Designing a minibinder against a TIGR03067 domain-containing protein

A methionine on an exposed beta strand was the most distinctive residue of the site on this target, a TIGR03067 domain-containing protein from a Planctomycetota bacterium. Every structure and every effect on binding described here was predicted by computer, and none was measured.

Target sequence: MLLLASLLALAAEPISEAGIKELKALEGDWHLERLDAEGQMTLISPNDPANRPVVAIKGTKWKIANNDKPVVVTLIDPSVTPKLIDLDLPNGDGKPNSREGIYRIEGDRLFICIHVGGGKERPAGFEKAGSEQTVQAVLIRRKD

Starting binder, 76 residues: MSEREEAIKELKKYVGPDEPRIGDYDLLTAKLVEVTDDKYVFDAKLERKVDGKKKEFEVRIEIPKKENILRIKFKN

The binder's fourth strand lay alongside the target strand, with backbone hydrogen bonds from binder N68, L70 and I72 to target S45, L43 and M41, respectively. Binder Y25, I72 and F74 gathered around target M41, binder Y14 rested on target L43, S45 and P46, and binder D24 formed a salt bridge with target R34. Each mutant was made from, and compared with, the best design so far, called the parent.

F74Y, in the binder's fourth strand, was predicted to bind far worse. The phenylalanine had rested against target M41, whereas the mutant could not be placed on the target with confidence. The added hydroxyl may have been hard to accommodate there, but no reliable contacts were available to show why.

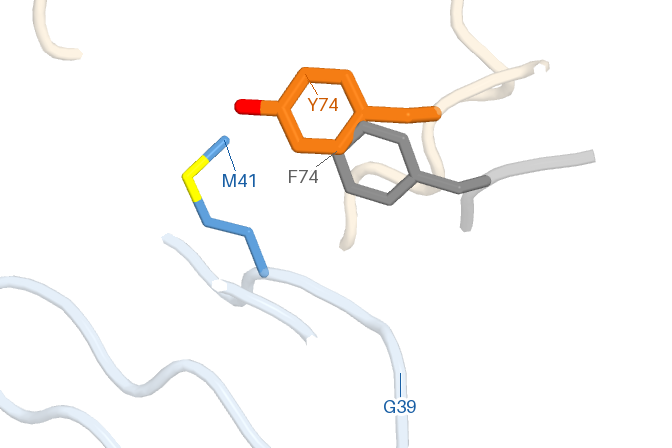
Binder F74Y beside target G39 and M41, with the old side chain in gray, the new one in orange and target residues in blue. These views use one predicted model apiece and draw its polar contacts as dashes; the text goes by what most predictions agree on, which may be fewer bonds.

I72F, on the same strand, was predicted to bind far worse than the parent. The isoleucine had both paired with the backbone of target M41 and packed against that residue. With phenylalanine, no dependable binding arrangement emerged, perhaps because the ring was too bulky for the space.

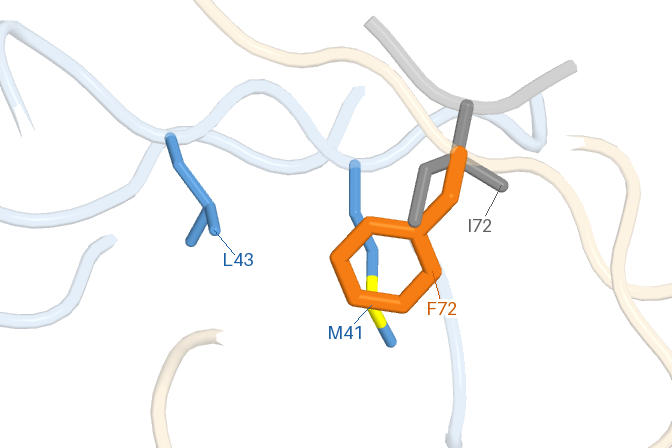
Binder I72F with target M41 and L43.

With G23A, in a binder loop, the design was predicted to bind better, and it became the parent. Glycine had only grazed target R34 and L43, while alanine settled against L43. The methyl group probably added a little hydrophobic contact, and it may also have made the loop less flexible.

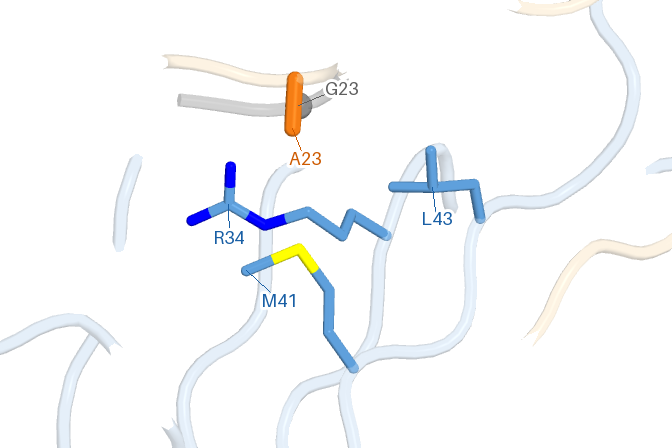
Binder G23A with target R34, M41 and L43.

R71K, in the fourth strand, left predicted binding about the same and was not kept. Lysine lay against target Q40 as arginine had, and binder A23 picked up a contact with target R34. Either long, positively charged side chain seemed adequate here.

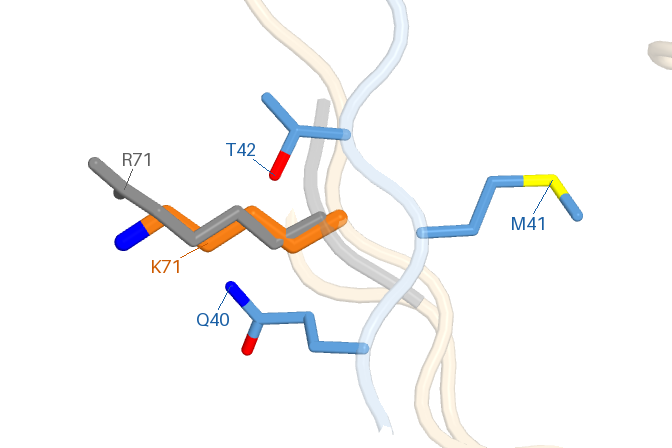
Binder R71K with target Q40, M41 and T42.

The double mutant K13L/I69V was predicted to bind better, and both changes were carried forward. In the binder's first helix, lysine had scarcely reached target P46 and N47, whereas leucine packed against N47. In the fourth strand, valine kept isoleucine's contacts with target T42 and I44, although binder L70 lost its packing against target L43. Neither change was made alone, so the gain could not be assigned to one of them.

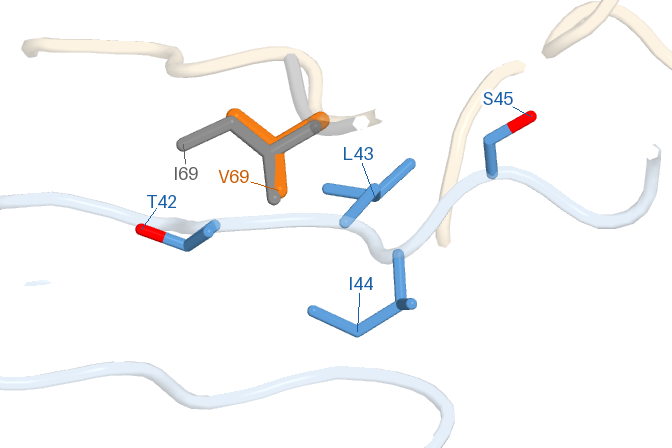
Binder I69V with target T42, L43, I44 and S45.

R48M, in the binder's second strand, made no real difference to predicted binding, so the parent stayed. Arginine had donated a hydrogen bond to the backbone of target E127, and methionine found no lasting contact. That bond apparently contributed little.

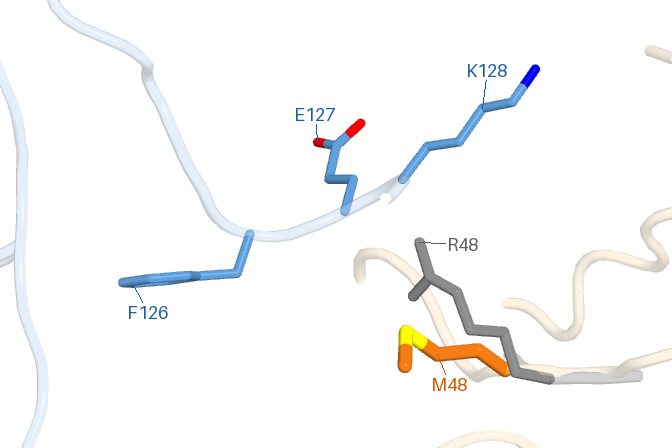
Binder R48M with target F126, E127 and K128.

The loop mutant A23D was predicted to bind worse. Aspartate kept alanine's contacts with target R34 and L43 and added a salt bridge to R34, but binder I22 came away from target L43 and binder L13 from target N47. Placing a charge beside the hydrophobic target L43 may have cost more than the salt bridge returned.

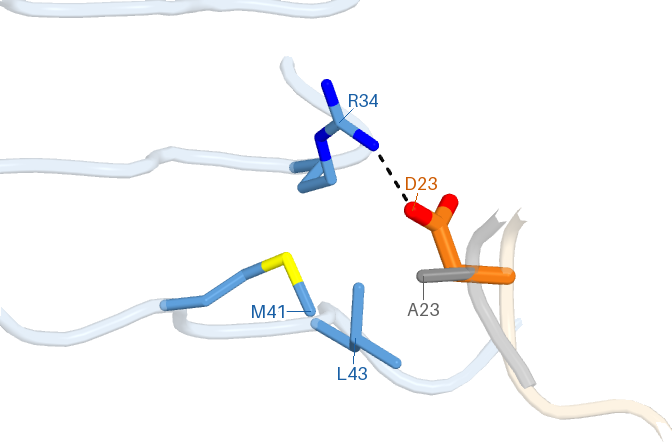
Binder A23D with target R34, M41 and L43.

For N68K/L70G, the prediction was worse binding. Both positions kept their backbone bonds to the target strand, but lysine traded asparagine's hydrogen bond to target D48 for packing against target S45 and D48. Binder V69 lost target T42, while binder R48 bonded to the backbone of target F126 and binder I72 reached target L43. Glycine tends to destabilize strands, which made L70G a plausible cause, though the two changes were not separated.

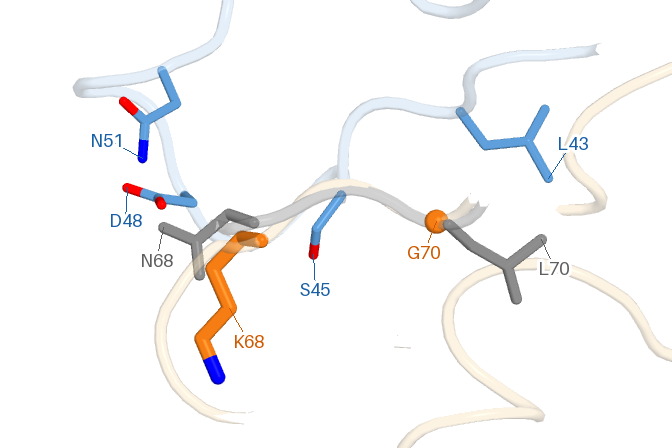
Binder N68K/L70G with target L43, S45, D48 and N51.

D24Y, in the loop beside binder A23, was predicted to bind worse. The salt bridge with target R34 gave way to a hydrogen bond with target R109 and packing against target F111, and binder L13 lost touch with target N47. The new contacts apparently did not make up for the charge pair.

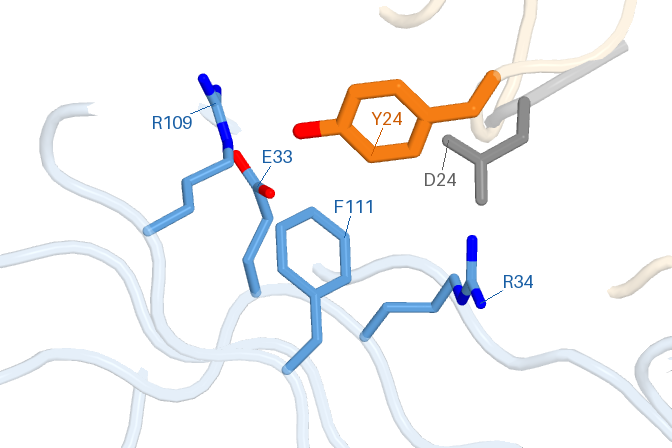
Binder D24Y with target E33, R34, R109 and F111.

I72K gave a mutant predicted to bind far worse. Isoleucine's backbone bond and packing with target M41 both disappeared, lysine made no stable contact, and the binder sat differently on the target. A charged group was probably incompatible with this nonpolar patch.

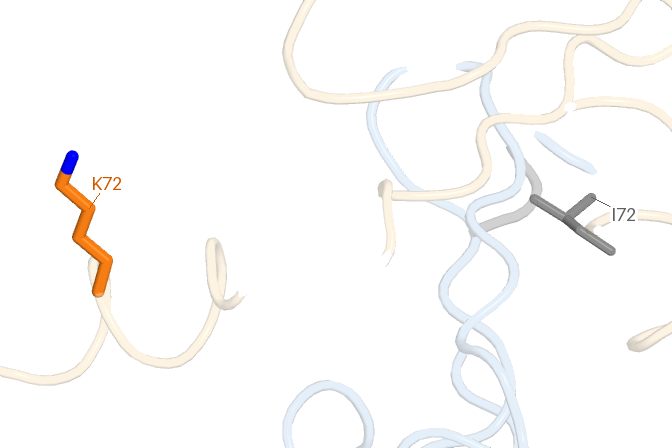
Binder I72K, with the old binder laid onto the new pose and no target residue near enough to be drawn.

I72F, now made in the parent carrying K13L/G23A/I69V, was predicted to bind far worse. This time phenylalanine retained the backbone bond and packing with target M41, and binder L70 and R71 gained contacts with target L43 and T42, respectively. The contacts did not explain the loss, although strain from fitting the larger ring was a possibility.

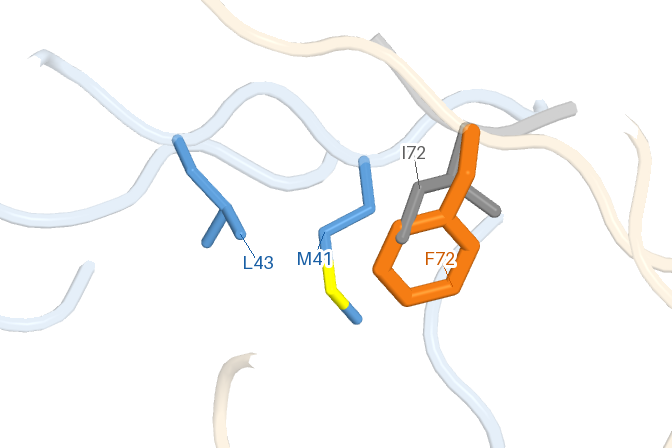
Binder I72F beside target M41 and L43.

N68G, in the loop leading into the fourth strand, was predicted to bind worse. The backbone bond to target S45 survived, but the hydrogen bond to target D48 went, and binder E67 came near that like-charged residue. Binder Y14 exchanged its packing on target L43 and S45 for a hydrogen bond to target N47, which binder L13 no longer touched. A more flexible loop may have unsettled this end of the interface.

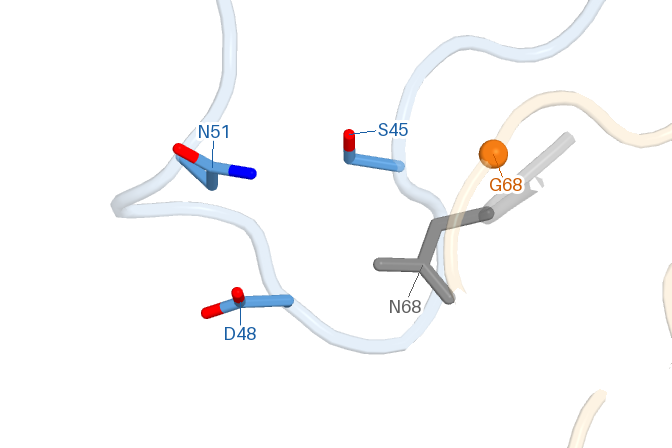
Binder N68G with target S45, D48 and N51.

Predicted binding was essentially unchanged by L13E, in the first helix, and leucine was retained. Glutamate hydrogen-bonded to target N47 where leucine had packed against it, suggesting that the position did not require a hydrophobic side chain.

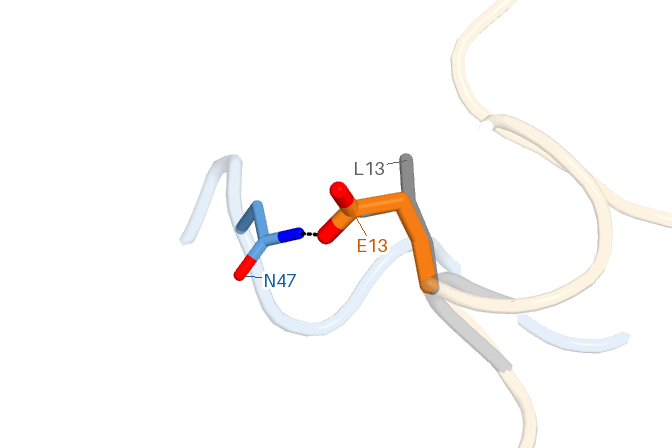
Binder L13E with target N47.

The pair I22M/F74Y was predicted to bind worse. In the loop, isoleucine had touched target L43, and methionine also reached target R34 and M41. Tyrosine gave up phenylalanine's packing on target M41, hydrogen-bonded to target D36 and the backbone of target G39, and lay against target Q40, A129 and G130. The wider contacts brought no net benefit, possibly because the ring had left target M41, though the share of each change was unclear.

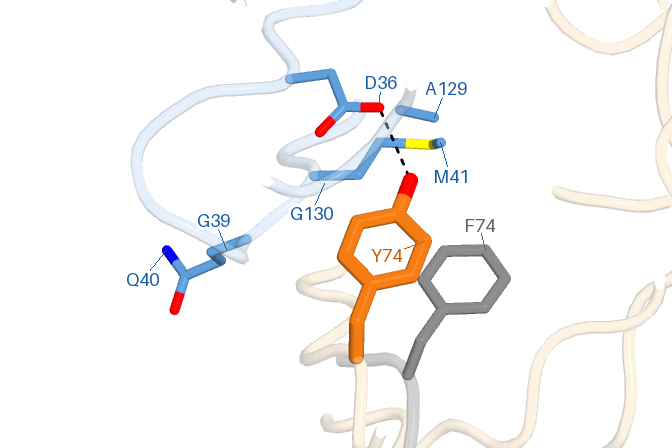
Binder F74Y with target D36, G39, Q40, M41, A129 and G130.

A23Y was predicted to bind worse than the parent. Tyrosine preserved alanine's contacts with target R34 and L43 and added packing and a hydrogen bond with target E33, while binder I22 lost target L43. The rigid ring may have crowded the loop.

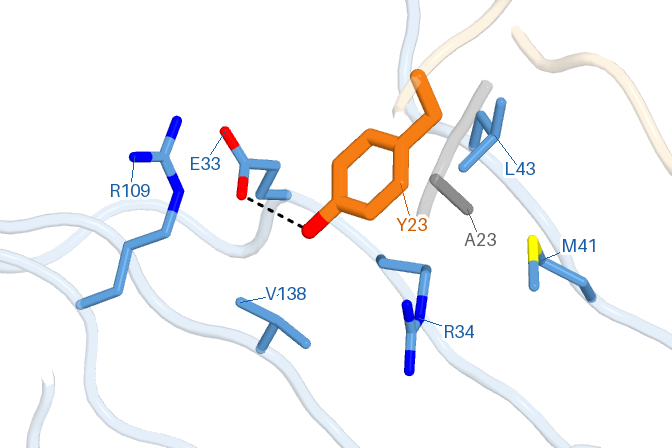
Binder A23Y with target E33, R34, M41, L43, R109 and V138.

F57Y, in the binder's third strand, was predicted to bind better and became the parent. Phenylalanine had made no consistent contact with the target, whereas tyrosine lay against target K128. Binder Y25 also gained a hydrogen bond to the backbone of target K128, and binder D24 packed against target F111. The hydroxyl seemed to extend the ring's reach and help seat the binder against this target loop.

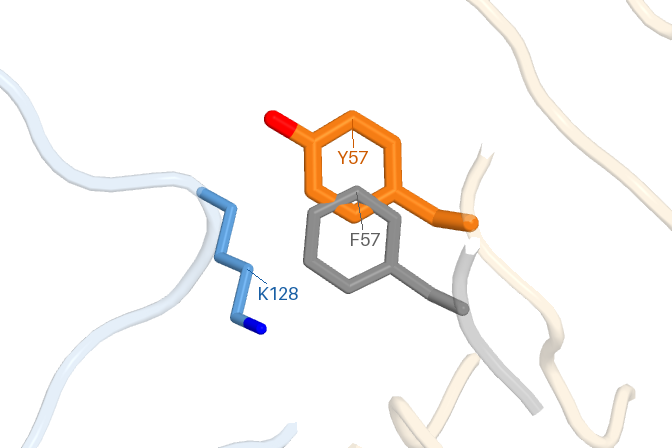
Binder F57Y with target K128.

A23Q was predicted to bind about as well as the new parent and was not adopted. Alanine had packed against target M41 and L43, with its backbone bonded to target R34. Glutamine hydrogen-bonded to target E33 and R34 and touched target L43, which binder I22 lost. The same loss had accompanied A23D and A23Y, so it was unlikely to explain their results alone. Being both neutral and flexible may have made glutamine easier to accommodate.

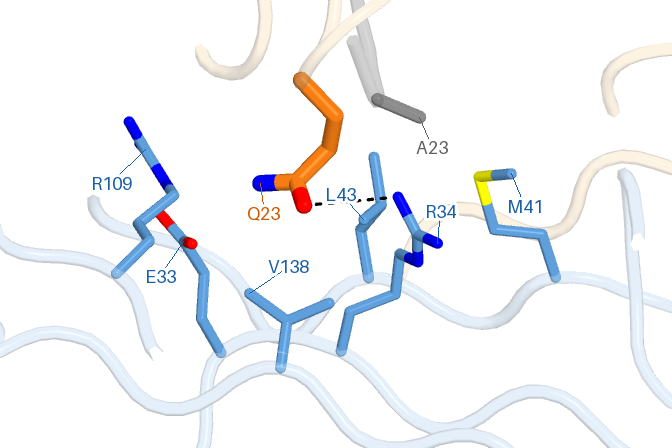
Binder A23Q with target E33, R34, M41, L43, R109 and V138.

With N68Y, predicted binding stayed level, and the parent was kept. In this parent, asparagine had made only the backbone bond to target S45. Tyrosine maintained it and added packing against target S45 and D48, so the position appeared to have room for a large side chain without profiting from it.

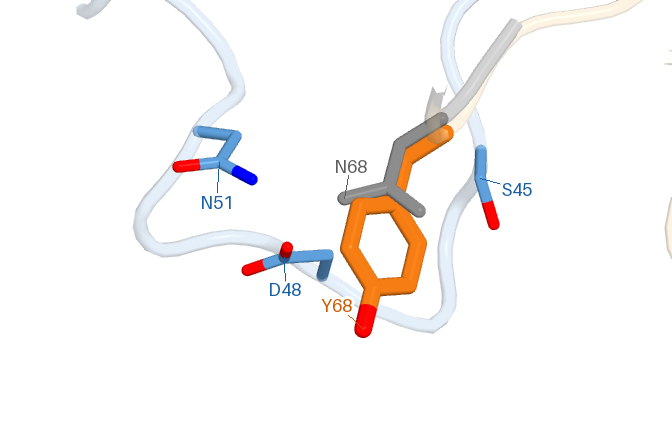
Binder N68Y with target S45, D48 and N51.

F74Y, made alone in the parent carrying F57Y, was predicted to bind far worse. Phenylalanine had packed against target M41, K128 and A129. Tyrosine lost K128, reached target Q40 and G130, and hydrogen-bonded to target D36. Binder L13 lost target N47, binder A23 its bond to target R34, and binder D24 its contact with target F111, while binder D51 approached the like-charged target E127. Satisfying the hydroxyl may have shifted the binder at the expense of the wider interface.

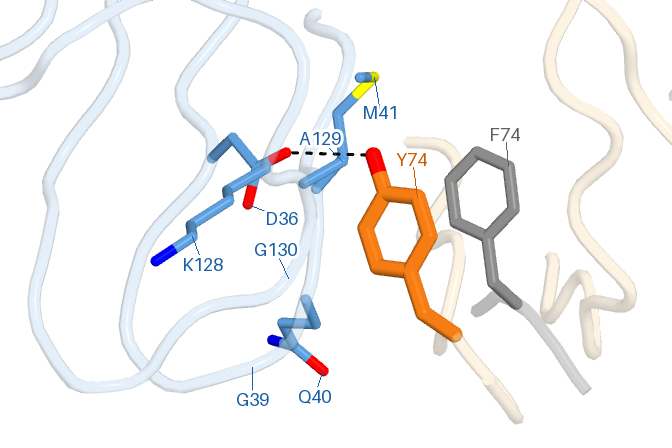
Binder F74Y with target D36, G39, Q40, M41, K128, A129 and G130.

The best design overall carried K13L/G23A/F57Y/I69V. It was predicted to bind far better than the starting binder, and its interface was modelled with confidence.

Final binder: MSEREEAIKELKLYVGPDEPRIADYDLLTAKLVEVTDDKYVFDAKLERKVDGKKKEYEVRIEIPKKENVLRIKFKN

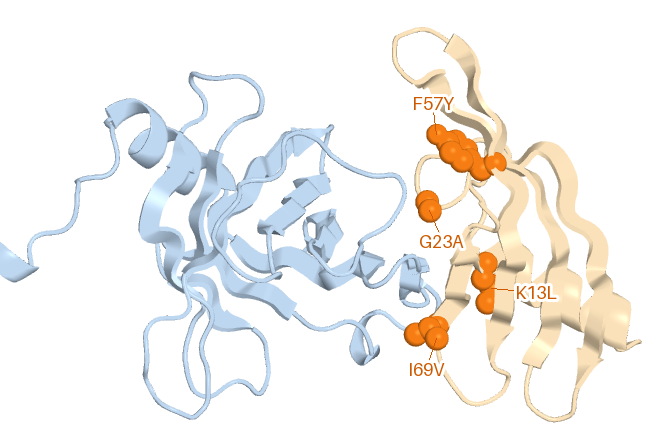
The whole final complex, with the target in pale blue, the binder in pale orange and the side chains that differ from the start as orange spheres.

The predictions favored a binder that paired its backbone with target M41, L43 and S45 and surrounded M41 with closely fitting, largely nonpolar side chains. Binder I72 and F74 were the most sensitive positions tested. Position 72 favored the branched aliphatic isoleucine over a ring or a charge, and position 74 an aromatic ring without a hydroxyl. In the binder loop, a small alanine at 23 suited target L43, with glutamine tolerated, and an aspartate at 24 suited target R34. Binder tyrosines at 25 and 57 extended the interface to target K128.

Binder L13 and V69 were favored as a pair, and positions 13, 48, 68 and 71 each accepted an alternative with little predicted effect. The predictions argued against aspartate or tyrosine at binder position 23, against replacing the salt bridge at 24 with an aromatic contact, and against glycine at 68 and possibly 70. Extra hydrogen bonds or broader contact did not by themselves improve predicted binding, particularly when existing packing was lost in exchange.